Biochemist: The target is a HicA family toxin of a type II toxin-antitoxin system, from Pleosporales: MKVNKRSYGTLRAMFPNTPEERRKEVDWDVFVAALGEAGFAARSGGGSMVSFKERAGTGTIIFHKPHPTPKIDPIMLQSMGKRMNKWFRWHRGVFAVVEKGDLD

The starting binder is a nanobody, numbered sequentially along its chain: EVQLVESGGGLVQPGGSLRLSCTTSTSVLSLFAVGWYRQAPGKQRELVASIYEGGFTLYADSMKGRFTISRDNARNTVFLEMNNLTTEDTAVYYCNALQFDDGDRLKKYWGQGTQVTVSS

Where do they meet?

Structural biologist: On the target's helical residues R6, D29, V30, V32 and A33, extending to loop residue D27 and the A42–G45 strand. The nanobody uses all three CDRs and framework residue D61. Every structure and binding outcome here is a computer prediction, not a measurement.

Biochemist: Take each nanobody mutant against the best design so far, the parent sequence. What does L106→Y do to affinity?

Structural biologist: It lowers predicted affinity sharply. L106, in CDR3, rests against target D27, and with tyrosine no reliable binding pose emerges. The larger ring may not fit there.

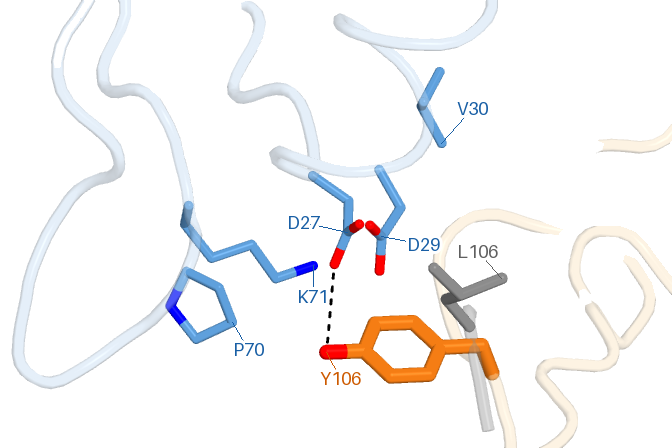
L106→Y near target D27, D29 and V30, with the old side chain gray, the new one orange and target residues blue. Only one of the repeated predictions is pictured each time, with dashes for its possible hydrogen bonds; the discussion ignores those that don't recur across predictions.

Biochemist: Is L98→I something I'd regret ordering, binding-wise?

Structural biologist: Probably; predicted binding gets worse. Either side chain at this CDR3 position touches target D29. Nanobody K108 gains salt bridges to target D27 and D29, but nanobody D61 loses its packing and salt bridge with target R43. Branching nearer the backbone may shift how the binder sits.

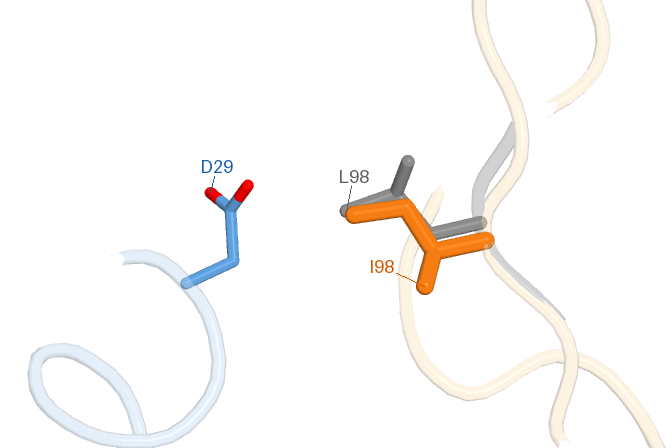
L98→I beside target D29.

Biochemist: Would you label G54→R a gain, a loss or neutral?

Structural biologist: Neutral, by prediction. This CDR2 glycine has no lasting target contact. Arginine reaches target E37 and L103, forming a salt bridge with E37, while nanobody D61 slips off target G45. An exposed ion pair may barely repay the cost of shedding water. G54 stays.

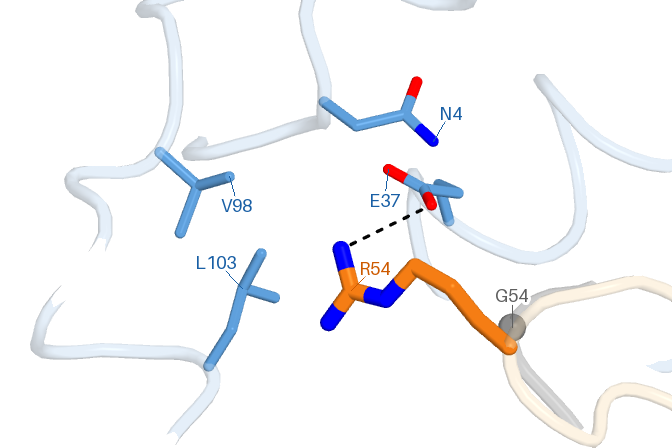
G54→R with target N4, E37, V98 and L103.

Biochemist: Relative to the parent sequence, would Y59→D raise or lower binding?

Structural biologist: Raise it, the prediction says, so D59 is carried forward. Both residues at this CDR2 position make the same backbone-to-backbone hydrogen bond with target S44, so the contacts don't explain the gain. A negative charge in the general vicinity of target R43 might help.

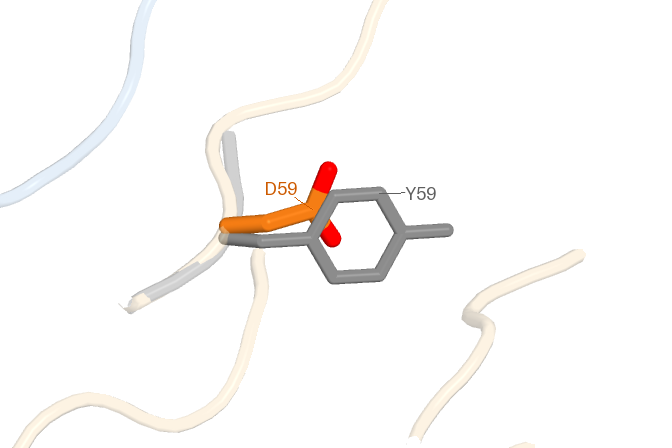
Y59→D, with no target residue close enough to be drawn.

Biochemist: Tell me what F32→R does to affinity.

Structural biologist: Predicted affinity drops steeply. F32, in CDR1, covers target R6, D29, V30 and A33, whereas the arginine mutant finds no convincing pose. A charge probably suits the nonpolar V30 and A33 poorly, and target R6 could repel it.

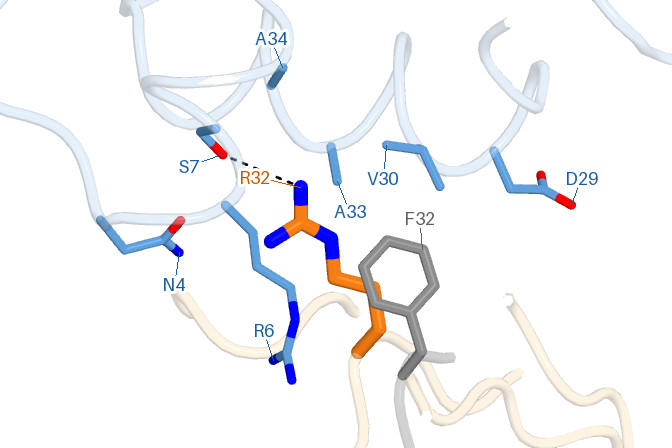
F32→R among target R6, D29, V30 and A33.

Biochemist: Would I regret ordering Y52→I?

Structural biologist: Probably; modelled binding gets much worse. Y52, in CDR2, hydrogen-bonds to target D29 and lies against D29, V32 and A33. Isoleucine retains only A33, and the nanobody docks differently. That suggests tyrosine's ring and hydroxyl help set the orientation.

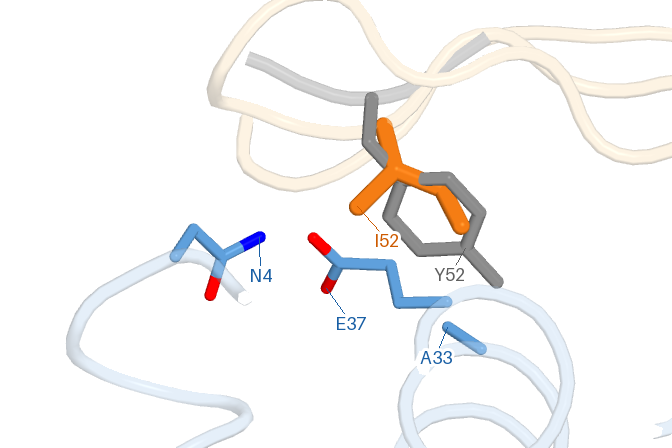
Y52→I near target N4, A33 and E37, with the old binder laid onto the new pose.

Biochemist: Gain, loss or neutral for L58→I?

Structural biologist: A predicted loss. L58, in CDR2, lies along target A42, R43 and S44. Isoleucine no longer reaches S44, and nanobody D61 stops packing against that residue too. The two side chains are isomers, so shape seems to matter beyond hydrophobicity.

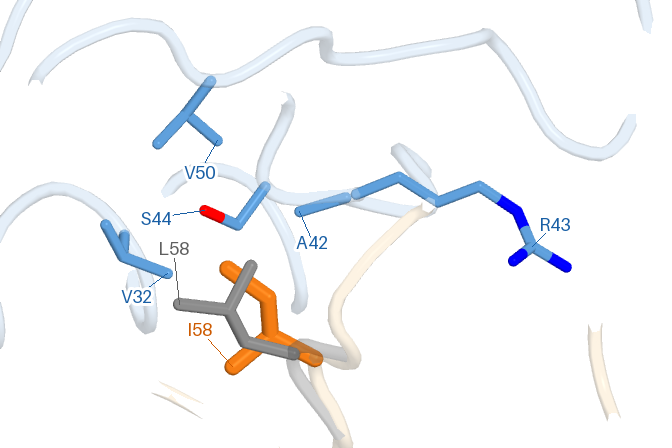
L58→I along target A42, R43 and S44.

Biochemist: Should F100→Y raise or lower binding?

Structural biologist: Lower it greatly, according to the model. F100, in CDR3, sits against target R6 and V30, and tyrosine keeps only R6. The added hydroxyl may be hard to bury, drawing the ring away from the valine.

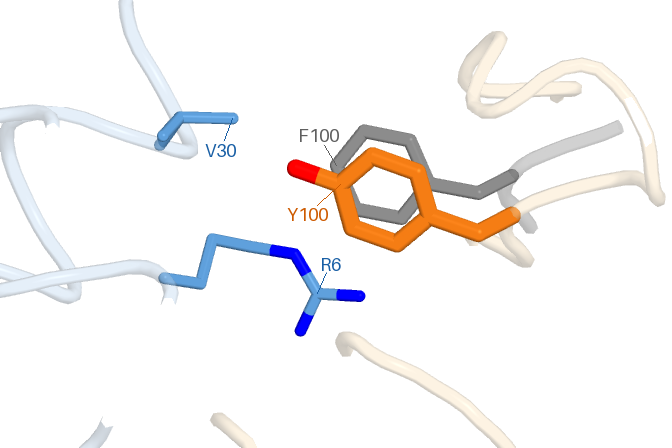
F100→Y beside target R6 and V30.

Biochemist: What does F100→W do to affinity?

Structural biologist: It lowers computed affinity, though less than tyrosine does. Tryptophan preserves the packing with target R6 and V30, so the contacts alone don't account for the drop. Its larger ring system may fit less neatly. F100 stays.

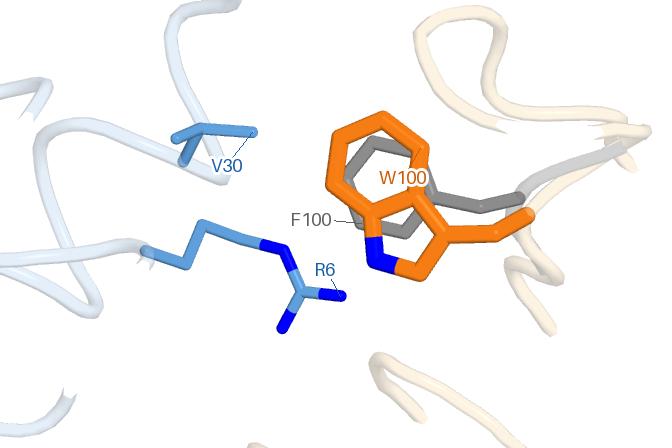
F100→W beside target R6 and V30.

Biochemist: Is F32→L an order I'd regret?

Structural biologist: No, it improves predicted binding, and L32 joins the parent sequence. Leucine gives up target R6 but keeps D29, V30 and A33, while nanobody E53 gains a hydrogen bond to target N4. Given the arginine result, the site appears to prefer a nonpolar side chain, and a smaller one may let its neighbours settle closer.

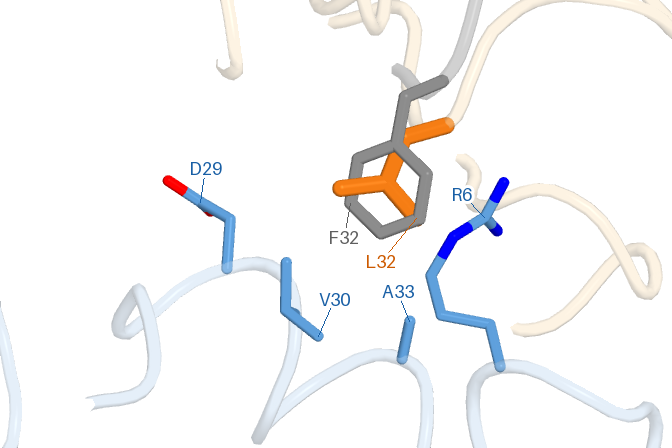
F32→L among target R6, D29, V30 and A33.

Biochemist: How would you label L58→S?

Structural biologist: A large predicted loss. Of leucine's partners, target A42, R43 and S44, serine touches only A42. Nanobody D61 loses its packing on target S44, and F56 trades target V32 for E37. A new salt bridge from nanobody D59 to target R43 apparently cannot replace the missing nonpolar surface.

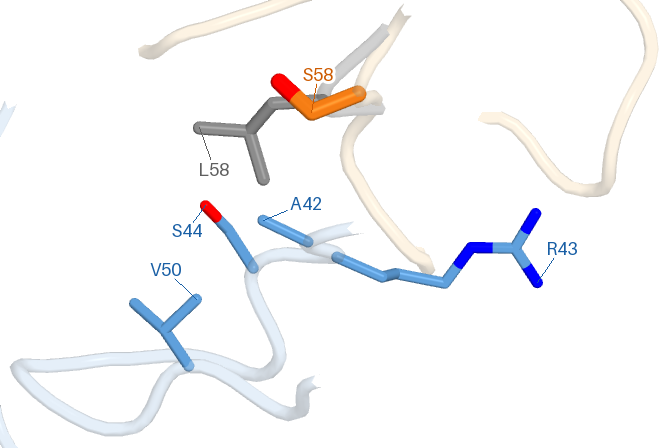
L58→S with target A42, R43, S44 and V50.

Biochemist: Which way would F56→S move binding?

Structural biologist: Upward, in the model, so S56 is kept. In the parent sequence, this CDR2 phenylalanine touches target V32 and G36. Serine touches only G36, but neighbouring nanobody T57 gains a backbone-to-backbone hydrogen bond with target A42. The substitution may let CDR2 pair more closely with the target's strand.

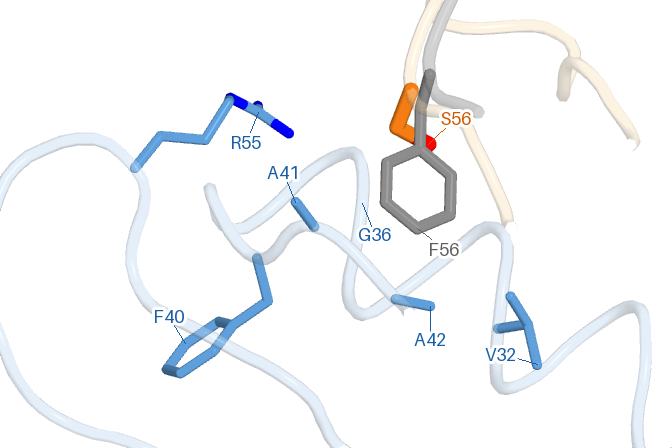
F56→S near target V32, G36 and A42.

Biochemist: And the effect of Y52→V on affinity?

Structural biologist: A severe predicted drop. Tyrosine's hydrogen bond to target D29 and its packing across D29, V32 and A33 give way to a complex with no dependable pose. Like isoleucine, valine is short and offers no side-chain hydrogen bond, which probably leaves this spot unanchored.

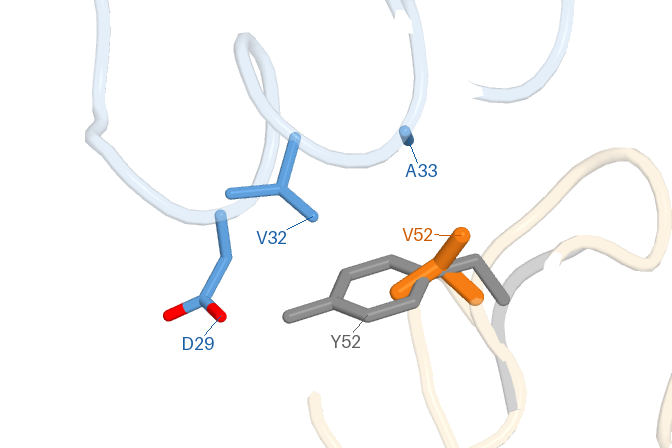
Y52→V near target D29, V32 and A33, with the mutant laid onto the earlier design's pose.

Biochemist: Would I be sorry I ordered S56→R?

Structural biologist: Probably; predicted binding weakens. Arginine keeps serine's contact with target G36 and adds a hydrogen bond to its backbone, but also presses against target R55. Repulsion between those positive charges plausibly outweighs the new bond.

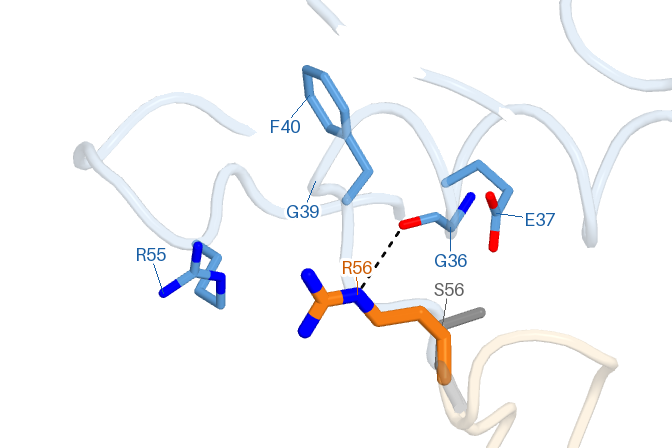
S56→R near target G36, E37 and R55.

Biochemist: Is L106→P a gain, a loss or neutral?

Structural biologist: A heavy loss, as computed. Proline still touches target D27, and the only contact lost is nanobody D61 against target G45, which hardly explains so large a drop. Proline restricts the backbone and may distort CDR3. With tyrosine also faring badly, leucine seems to offer a suitable size without that restriction.

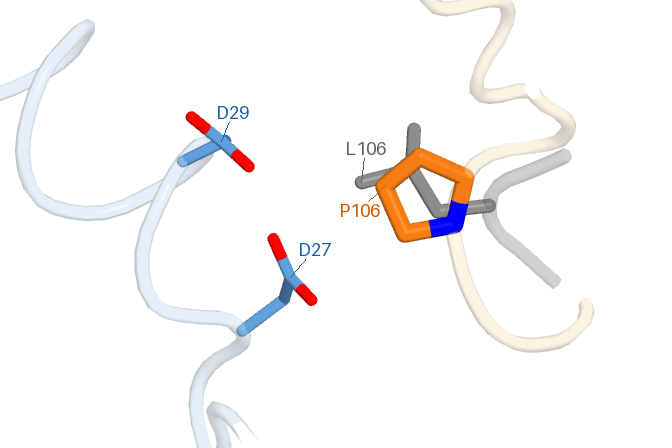
L106→P beside target D27 and D29.

Biochemist: Would you expect S56→Y to raise or lower binding?

Structural biologist: Neither; predicted binding is about unchanged, and S56 stays. Tyrosine extends the contact from target G36 to E37 and R55, but nanobody T57 loses its backbone bond to target A42. Those changes may cancel, so small size is not a strict requirement here.

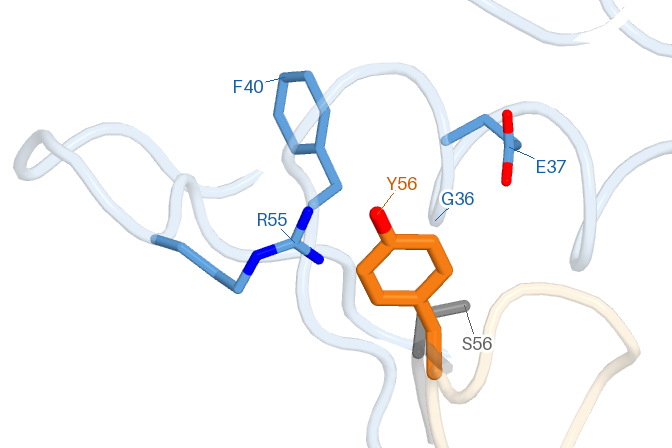
S56→Y near target G36, E37 and R55.

Biochemist: What happens to affinity with Y52→H?

Structural biologist: It falls a long way in the prediction. Histidine keeps the hydrogen bond to target D29 and the packing on D29 and V32, but misses A33. Nanobody L32 picks up target A33, and G54 and S56 gain hydrogen bonds to target R55 and A42, respectively. Meanwhile, nanobody S56 leaves target G36, L58 leaves S44, and D59 loses a backbone bond it has with A42 in the parent sequence. Bonding to D29 thus seems insufficient without tyrosine's length and surface.

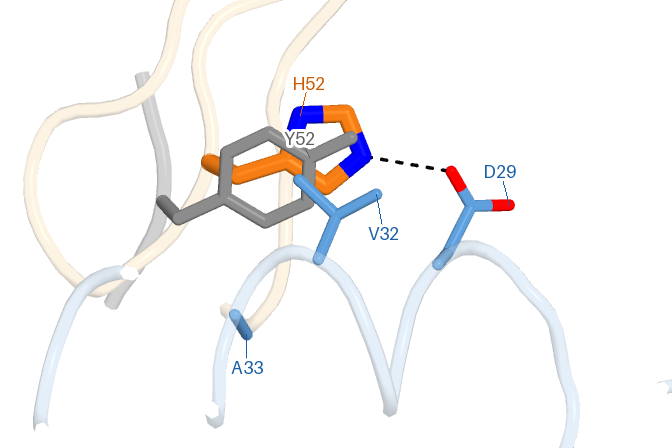
Y52→H with target D29, V32 and A33.

Biochemist: Is L58→T one I'd regret ordering?

Structural biologist: Probably; modelled binding is far weaker. Like serine, threonine keeps target A42 but loses R43 and S44, and nanobody D59 gains a salt bridge to R43. Nanobody T57 loses its backbone bond to target A42, and D61 its packing on S44. Every replacement here loses S44, suggesting that leucine's reach matters.

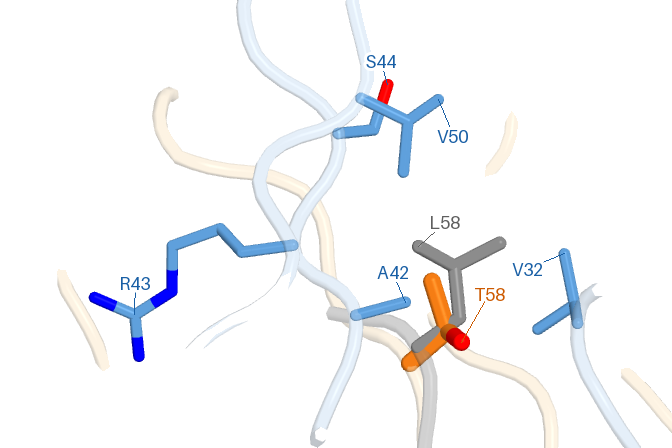
L58→T with target A42, R43, S44 and V50.

Biochemist: So which design is best overall?

Structural biologist: F32→L + F56→S + Y59→D, which has a confidently modelled interface and far better predicted binding than the start: EVQLVESGGGLVQPGGSLRLSCTTSTSVLSLLAVGWYRQAPGKQRELVASIYEGGSTLDADSMKGRFTISRDNARNTVFLEMNNLTTEDTAVYYCNALQFDDGDRLKKYWGQGTQVTVSS

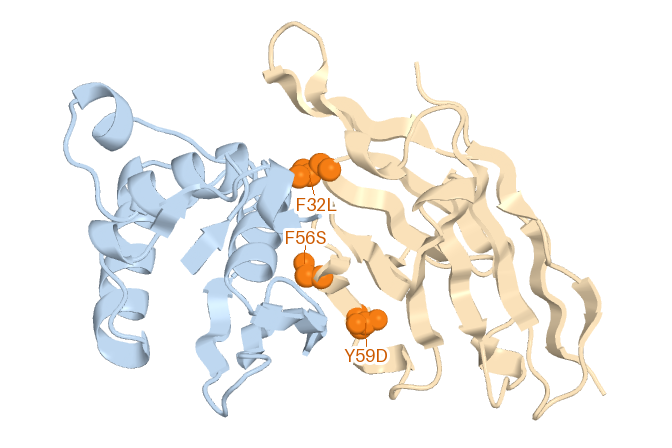
The final complex, with the target pale blue, the binder pale orange and side chains that differ from the start as orange spheres.

Biochemist: What does this target want from a binder?

Structural biologist: On the helical surface, the predictions favor tyrosine at nanobody position 52, bonding to target D29 while covering V32 and A33. They favor a moderate-sized nonpolar residue, leucine, at 32 and phenylalanine at 100, both against target V30. Leucine is also preferred at 98 and 106, beside target D29 and D27. Nanobody E53 supplies polar contacts with target N4 and R6, though it is never varied.

Along the target's strand, they favor backbone pairing of nanobody T57, D59 and D61 with A42 and S44, leucine at 58 spanning A42 to S44, and D61 in a salt bridge with R43. Aspartate does better than tyrosine at 59, and either serine or tyrosine suits 56.

They disfavor arginine at nanobody positions 32 and 56, near the target's own arginines, as well as shorter side chains at 52, β-branched or small polar ones at 58, isoleucine at 98, tyrosine or tryptophan at 100, and tyrosine or proline at 106. New salt bridges accompany no predicted gain in these mutants, so preserving close packing and backbone pairing looks like the better priority.